Researcher: The target is a DUF4926 domain-containing protein from Cyanobacteriota.

Target sequence: MMKPELLDVIELIVDVPKHNLKVGDQGTIVEQFTDTACEVEFTNDYGETLVCAAFSTDQFIVVWKNETRSWVSMCDRLTAIFDLLSGNRQEEVLNFARSLYQQQETA

Starting minibinder: MSEKRREVEFVRRLRPVLREVLRENREKLPPEERNEILVEVAGEAGGNYDLSDEEIKELFREVIERRRR

The two are predicted to dock like this:
């Protein structure tokens, strides 16, 4: 699991209507409050603050690591989301993945 | 205050200054590029945390220019 650290870029995996934020919106971690809560800043394209607030670590995934200056792989992003799912939802994901693989095999 | 804590606080001061420079230049950069520029300018400041906002802006302008191709 990618730990959220200062200046990492994160991506929301849930809508946050309170702040008019949507799944896929990206922000920068500007403070780590606890093991499960970070301060994240969302900006316009010029870096001007639109939202700067606390978010729970189950609301986002890390997509870019400042320490290595590298993008998190698609596999690691999927794993991060998968690890947040309940066991029933994990099974649904596996079933869907198998279905896609079977389509690729017969297409 | 430890050197690491001063560096973190300096980076926090740098964010609004970068925003001003990008706005003045009408330059749009994604968050990861902005974060790289912040770290690069913090390094170029070389521990001189007493720079004025105008001096910091000049550092940002120099770094941004060097990153262009």
């Amino acid at each position: 699991m990618m730990k959220p650290e200062l200046l990492d870029v994160i991506e929301l995996i849930v809508d946050v209507p309170k702040h008019n934020l949507k799944v896929g919106d990206q922000g920068t971690i500007v403070e780590q409050f606890t093991d499960t809560a970070c301060e994240v800043e969302f900006t316009n394209d010029y870096g001007e603050t639109l939202v700067c607030a606390a978010f729970s670590t189950d609301q986002f995934i890390v997509v870019w690591k400042n320490e290595t200056r590298s993008w998190v792989s698609m596999c690691d992003r999927l794993t991060a989301i998968f690890d947040l799912l309940s066991g029933n939802r994990q099974e649904e994901v596996l079933n869907f993945a198998r279905s896609l693989y079977q389509q690729q095999e017969t297409a | 205050m430890s050197e690491k804590r001063r560096e973190v606080e300096f980076v926090r001061r740098l964010r609004p200054v970068l925003r001003e420079v990008l706005r003045e230049n009408r330059e749009k950069l994604p968050p990861e590029e902005r974060n790289e520029i912040l770290v690069e300018v913090a390094g170029e400041a070389g521990g001189n945390y007493d720079l004025s906002d105008e001096e910091i802006k000049e550092l940002f302008r120099e770094v941004i220019e060097r990153r262009r191709r």

Modeller: Every structure and outcome here comes from a prediction model, not an assay.

Researcher: The first mutant is R23L+L29K+E32H. Binder Arg23 pairs with target Glu48, Leu29 hydrogen-bonds backbone to backbone with target Asp45, and Glu32 rests on target Trp64 and Trp71. Would it improve on the start?

Modeller: Yes, a predicted improvement, making it the incumbent. Leu23 lies against target Tyr46 and Glu48 without the salt bridge, and the other two keep their contacts. Histidine may suit tryptophans better than glutamate does, but no swap is isolated.

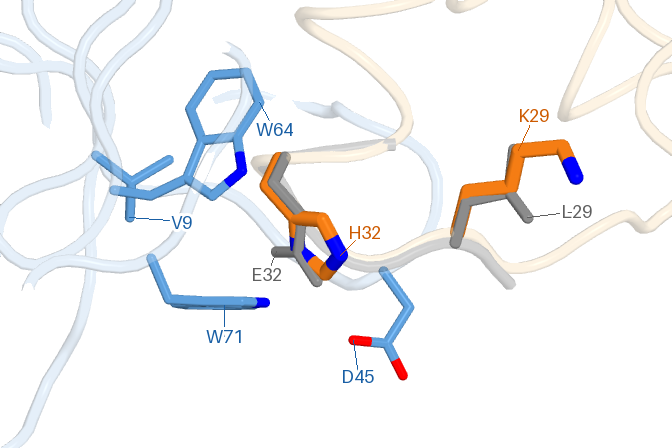
E32H and L29K near target Asp45, Trp64 and Trp71, with old side chains gray, new ones orange and target residues blue. These views use one predicted model apiece and draw its polar contacts as dashes; some don't hold up in repeat predictions, and the text doesn't count them.

Researcher: Estimate the effect of R19W+L22Y+E36D. Arg19 contacts target Gly47 and Glu48, Leu22 grazes target Tyr46, and Glu36 meets target Trp64 and Arg69.

Modeller: It likely impairs binding severely. No reliable complex emerges, so contacts cannot explain it, though two larger aromatics might crowd the target's loop.

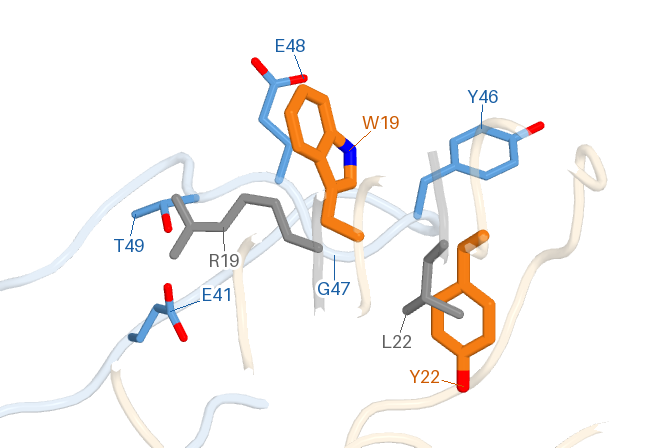
R19W and L22Y beside target Tyr46, Gly47 and Glu48.

Researcher: Is R12Y+N35L beneficial? Arg12 pairs with target Glu31, while Asn35 hydrogen-bonds to target Thr28 and the Leu7 backbone.

Modeller: No, it is predicted to be highly detrimental. Both replacements pack against the target, and Tyr12 bonds to its Val30 backbone, but that apparently cannot repay the lost salt bridge and asparagine bonds.

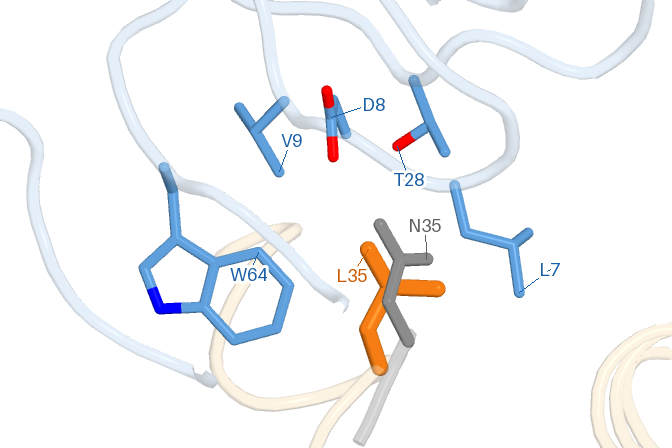
N35L among target Leu7, Thr28 and Trp64.

Researcher: Should I expect a boost from V39A+E40D? Val39 brushes target Leu7, Asn66 and Arg69; Glu40 has no lasting contact.

Modeller: Yes, a boost is likely, and this becomes the incumbent. Asp40 pairs with target Arg69, perhaps because its shorter side chain positions the charge better. Binder Arg12 also gains target Glu39, and Leu38 reaches target Leu7. Either swap could contribute.

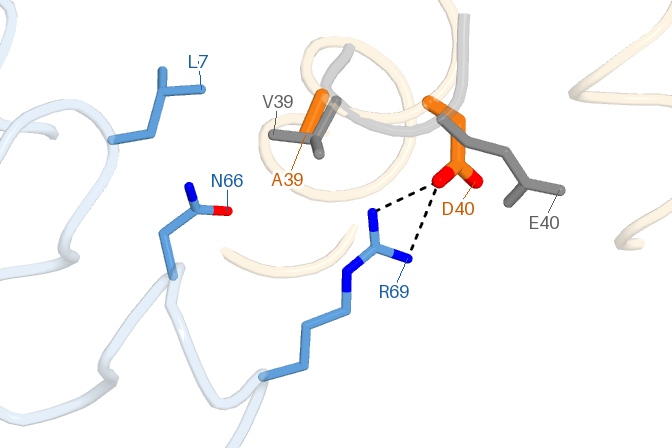
V39A and E40D near target Leu7, Asn66 and Arg69.

Researcher: Would R15K+N35T+E36Q improve on that? Arg15 covers target Val30 and pairs with Glu41, Asn35 bonds to target Leu7 and Thr28, and Glu36 meets target Trp64 and Arg69.

Modeller: No, a major predicted setback. The docking is too uncertain to reveal which swap hurts, however conservative they look.

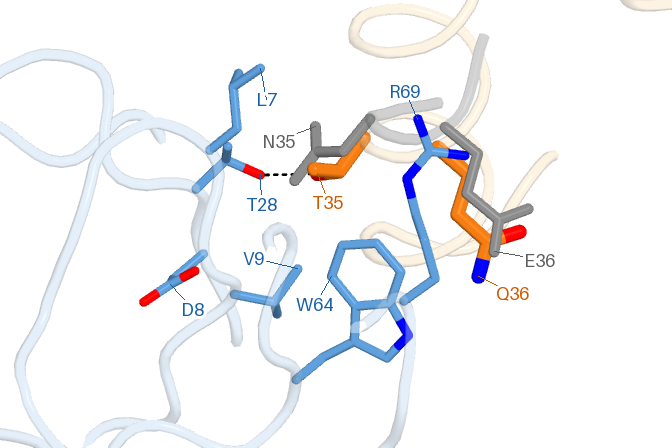
N35T and E36Q near target Leu7, Thr28, Trp64 and Arg69.

Researcher: Estimate P31I. Pro31, in the binder's second helix, sits on target Val9.

Modeller: It likely improves binding and is carried forward. Ile31 keeps target Val9 and adds Gly27. A branched hydrophobic side chain probably covers this strand surface more fully.

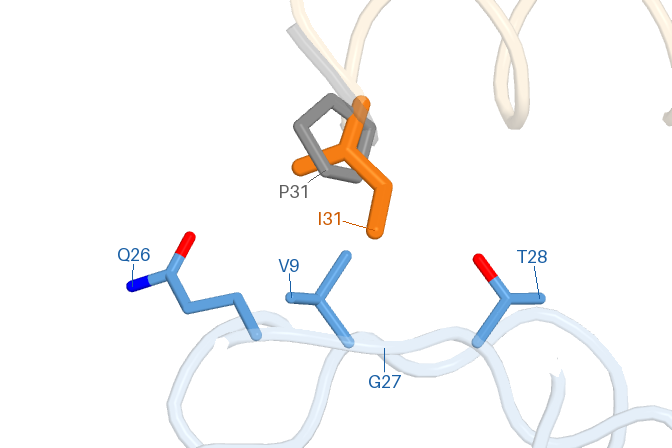
P31I against target Val9 and Gly27.

Researcher: Is L23M+H32M+R34L beneficial? Leu23 touches target Tyr46 and Glu48, His32 the target tryptophans, and Arg34 hydrogen-bonds to target Thr43 and the Asn44 and Asp45 backbone.

Modeller: No, it is strongly detrimental in the prediction. The methionines retain the aromatic contacts, but Leu34 cannot make arginine's side-chain bonds, making it the main suspect.

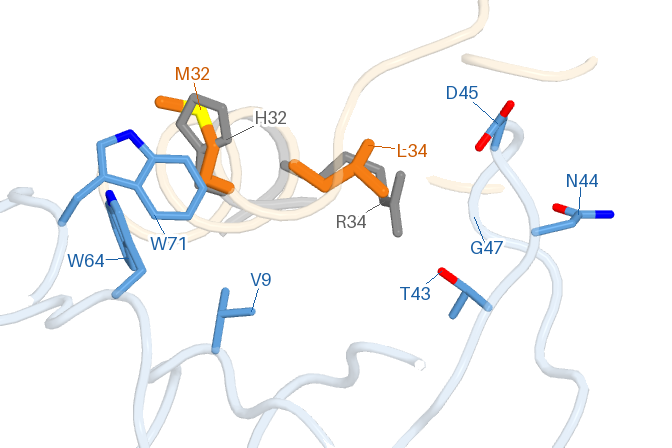
R34L and H32M near target Thr43, Asn44, Asp45, Trp64 and Trp71.

Researcher: Should E7K+L23R+R26G boost binding? Binder Glu7 touches target Leu6, Leu23 lies on target Tyr46 and Glu48, and Arg26 skims that tyrosine.

Modeller: No, expect little change, so the incumbent stays. Arg23 pairs with target Glu48, while Lys7 and Gly26 hold no contact, suggesting those two positions contribute little.

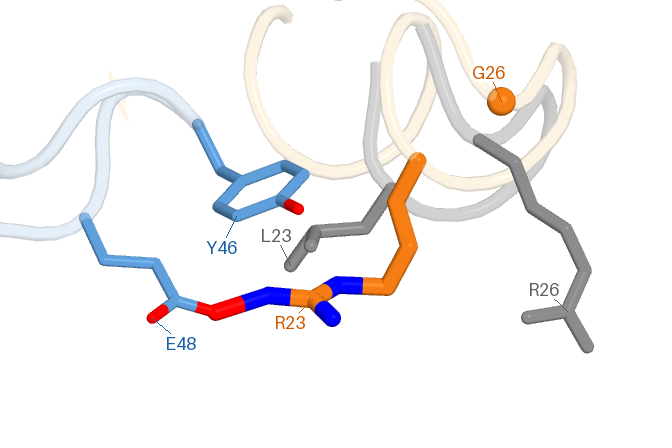
L23R and R26G beside target Tyr46 and Glu48.

Researcher: Would R15F+L22V+K28E be an upgrade? Arg15 pairs with target Glu41, Leu22 touches target Tyr46, and Lys28 lies along target Asp45 and Tyr46.

Modeller: No, a predicted setback. Phe15 spreads over target Leu7, Thr28 and Val30 but forfeits the salt bridge. Val22 hardly reaches the tyrosine, and Glu28 brings negative charge beside target Asp45. Each could cost something.

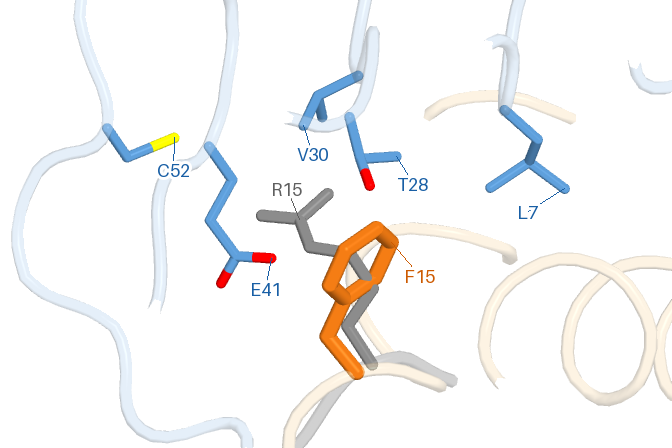
R15F near target Leu7, Thr28, Val30 and Glu41.

Researcher: Estimate L23R alone, replacing the leucine on target Tyr46 and Glu48.

Modeller: It likely maintains binding, and Leu23 stays. Arginine trades that packing for a salt bridge to target Glu48, apparently an even exchange.

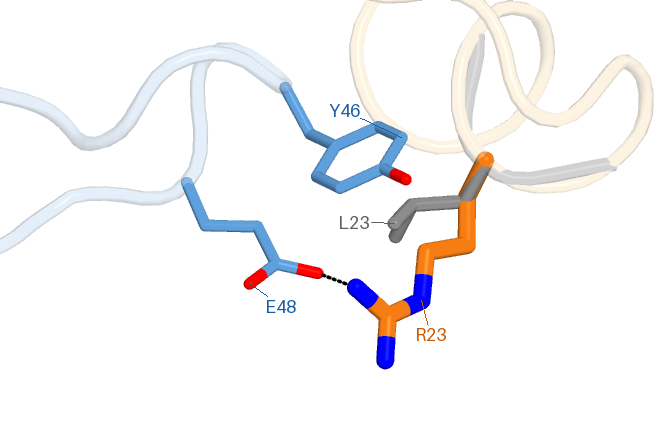
L23R beside target Tyr46 and Glu48.

Researcher: Is R34V beneficial? Arg34 bonds to target Thr43, Asn44 and Asp45 and rests on Gly47.

Modeller: No, it is predicted to be very detrimental. Val34 makes no stable contact. This single swap suggests that the target's loop needs arginine's reach and multiple hydrogen-bond donors.

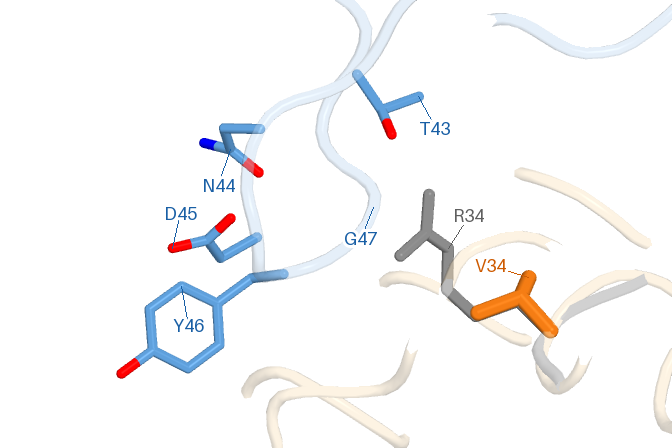
R34V facing target Thr43, Asn44, Asp45 and Gly47.

Researcher: Should I expect a boost from N35T alone? Asn35 bonds to target Thr28 and the Leu7 backbone, next to Trp64.

Modeller: No, expect a steep decline. Thr35 keeps the bond to target Thr28 but loses the backbone bond, and binder Leu38 slips off target Leu7. Asparagine's amide seems to bridge two partners where a shorter hydroxyl side chain cannot.

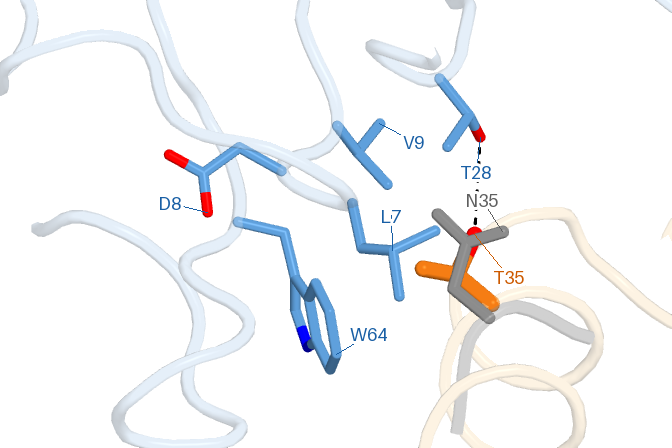
N35T among target Leu7, Thr28 and Trp64.

Researcher: Would R12E+R26L+E27K improve the incumbent? Arg12 pairs with target Glu31 and Glu39; Arg26 and Glu27 just brush the target's Tyr46 loop.

Modeller: No, a large predicted setback. Glu12 loses both salt bridges, and other contacts along the binder's first helix fall away. Charge reversal opposite two glutamates is the likeliest cause, though it isn't isolated.

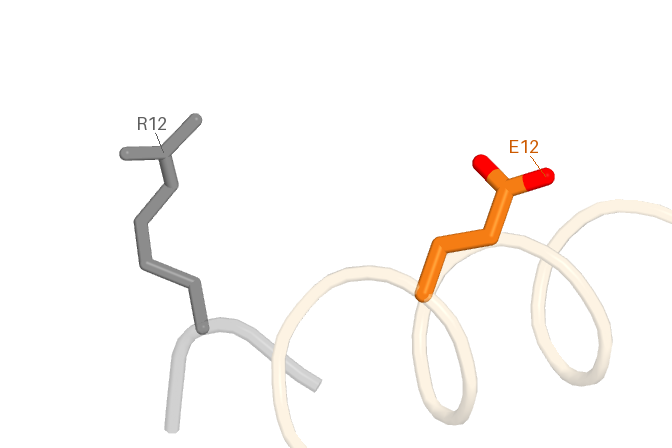
R12E, with the old binder laid onto the new pose and no target residue close enough to draw.

Researcher: Estimate A39T. Ala39 lightly touches target Leu7, Asn66 and Arg69.

Modeller: It likely maintains binding, so Ala39 stays. Thr39 hydrogen-bonds to target Asn66, but binder Asn35 leaves target Trp64, possibly cancelling the gain.

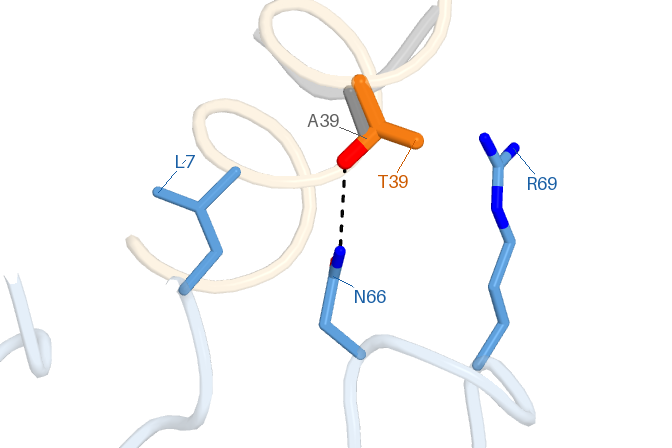
A39T near target Leu7, Asn66 and Arg69.

Researcher: Is H32R+R34Q+D40E beneficial? His32 rests on the target tryptophans, Arg34 bonds to target Thr43, Asn44 and Asp45, and Asp40 pairs with target Arg69.

Modeller: No, the model finds it highly detrimental. Arg32 keeps the tryptophans, but Gln34 retains only the bond to target Asn44, and Glu40 loses the salt bridge. Polarity alone seems insufficient without the matching geometry.

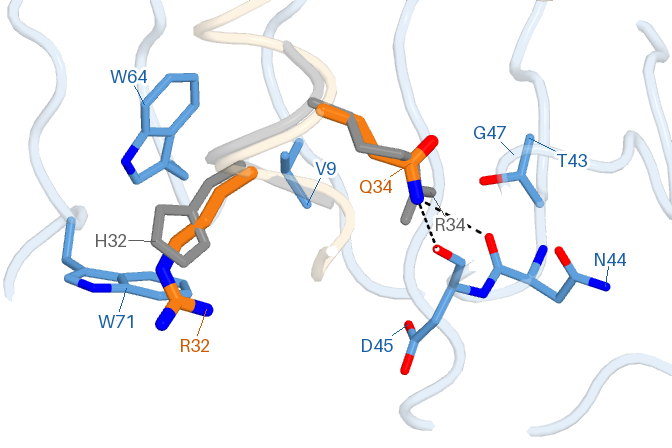
R34Q and H32R near target Thr43, Asn44, Trp64 and Trp71.

Researcher: Should V8A+R15M+E27K boost binding? Val8 touches target Glu31, Arg15 target Val30 and Glu41, and Glu27 grazes target Asp45 and Tyr46.

Modeller: No, expect a sharp decline. Ala8 makes only glancing contact, and Met15 keeps target Val30 without the salt bridge. Every mutant replacing Arg15 fares worse, which implicates it, although each carries other swaps.

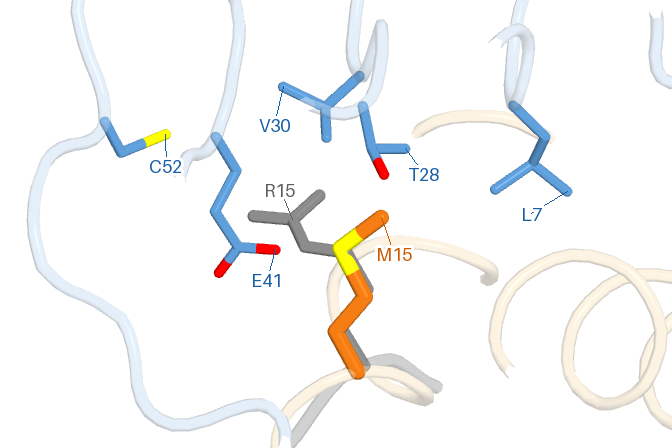
R15M near target Val30 and Glu41.

Researcher: Would L23F+R26M+A39K be an improvement? Leu23 lies on target Tyr46 and Glu48, Arg26 skims that tyrosine, and Ala39 brushes target Leu7, Asn66 and Arg69.

Modeller: No, a predicted setback. Lys39 reaches target Leu7, but neither Phe23 nor Met26 holds a contact. The rigid ring may fit the loop poorly, or lysine may be unwelcome near target Arg69.

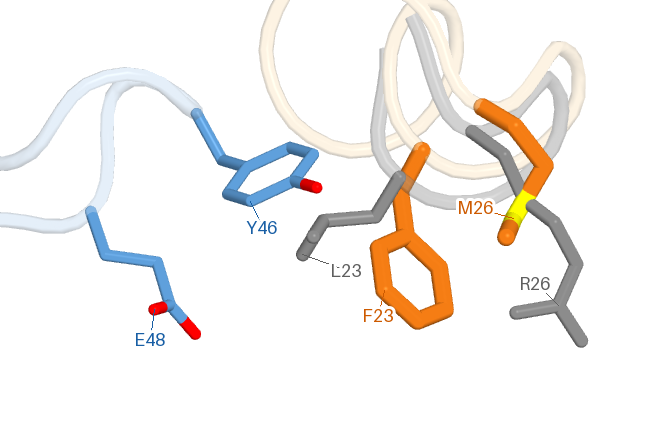
L23F and R26M near target Tyr46 and Glu48.

Researcher: Estimate R19A+N25E+A42L. Arg19 rests on target Gly47 and Glu48; Asn25 and Ala42 have no persistent target contact.

Modeller: It likely improves binding and becomes the incumbent. Ala19 touches the same target residues, so a long side chain seems unnecessary there. Glu25 and Leu42 stay off the target, and the contacts don't explain the gain.

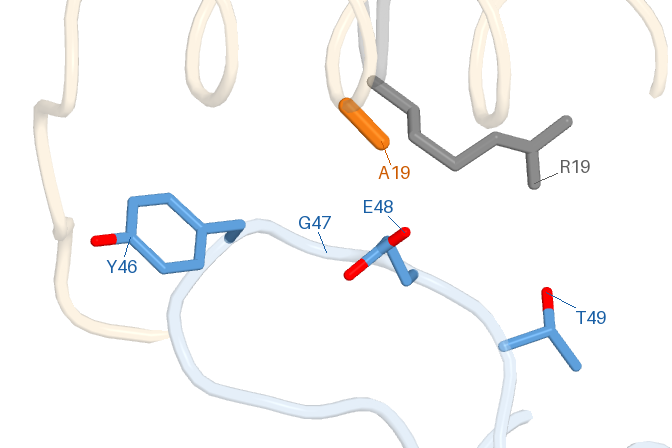
R19A beside target Gly47 and Glu48.

Researcher: Which design is best overall?

Modeller: That one, carrying R19A+R23L+N25E+L29K+P31I+E32H+V39A+E40D+A42L. It is predicted to bind far better than the start, with a confidently modelled interface.

Final sequence: MSEKRREVEFVRRLRPVLAEVLLEEREKKPIHERNEILADVLGEAGGNYDLSDEEIKELFREVIERRRR

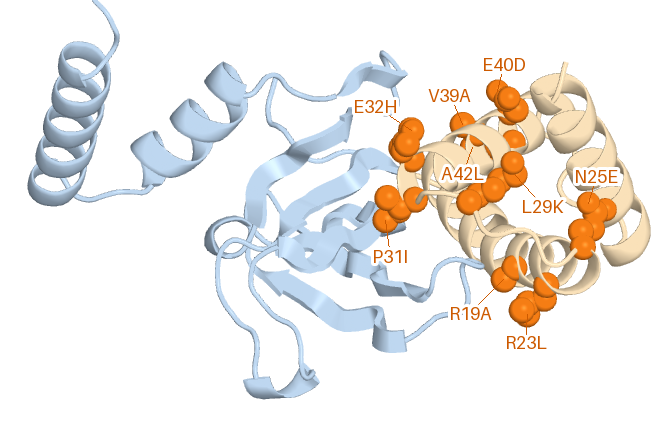
The final complex, target pale blue and binder pale orange, with side chains that differ from the start as orange spheres.

Researcher: What does this target want from a binder?

Modeller: The predictions most clearly favor Arg34 donating hydrogen bonds to target Thr43 and the adjoining loop backbone, Asn35 bridging target Leu7 and Thr28, and hydrophobic Ile31 over target Val9 and Gly27. Evidence from combined swaps supports Arg12 and Arg15 facing target Glu31, Glu39 and Glu41, and Asp40 facing target Arg69. Binder position 23 accepts leucine or arginine, and 39 alanine or threonine.

They disfavor shortening Arg34 or Asn35 and trading polar anchors for hydrophobic packing. More tentatively, avoid acids facing the target's acidic residues and bulky aromatics against its Tyr46 loop.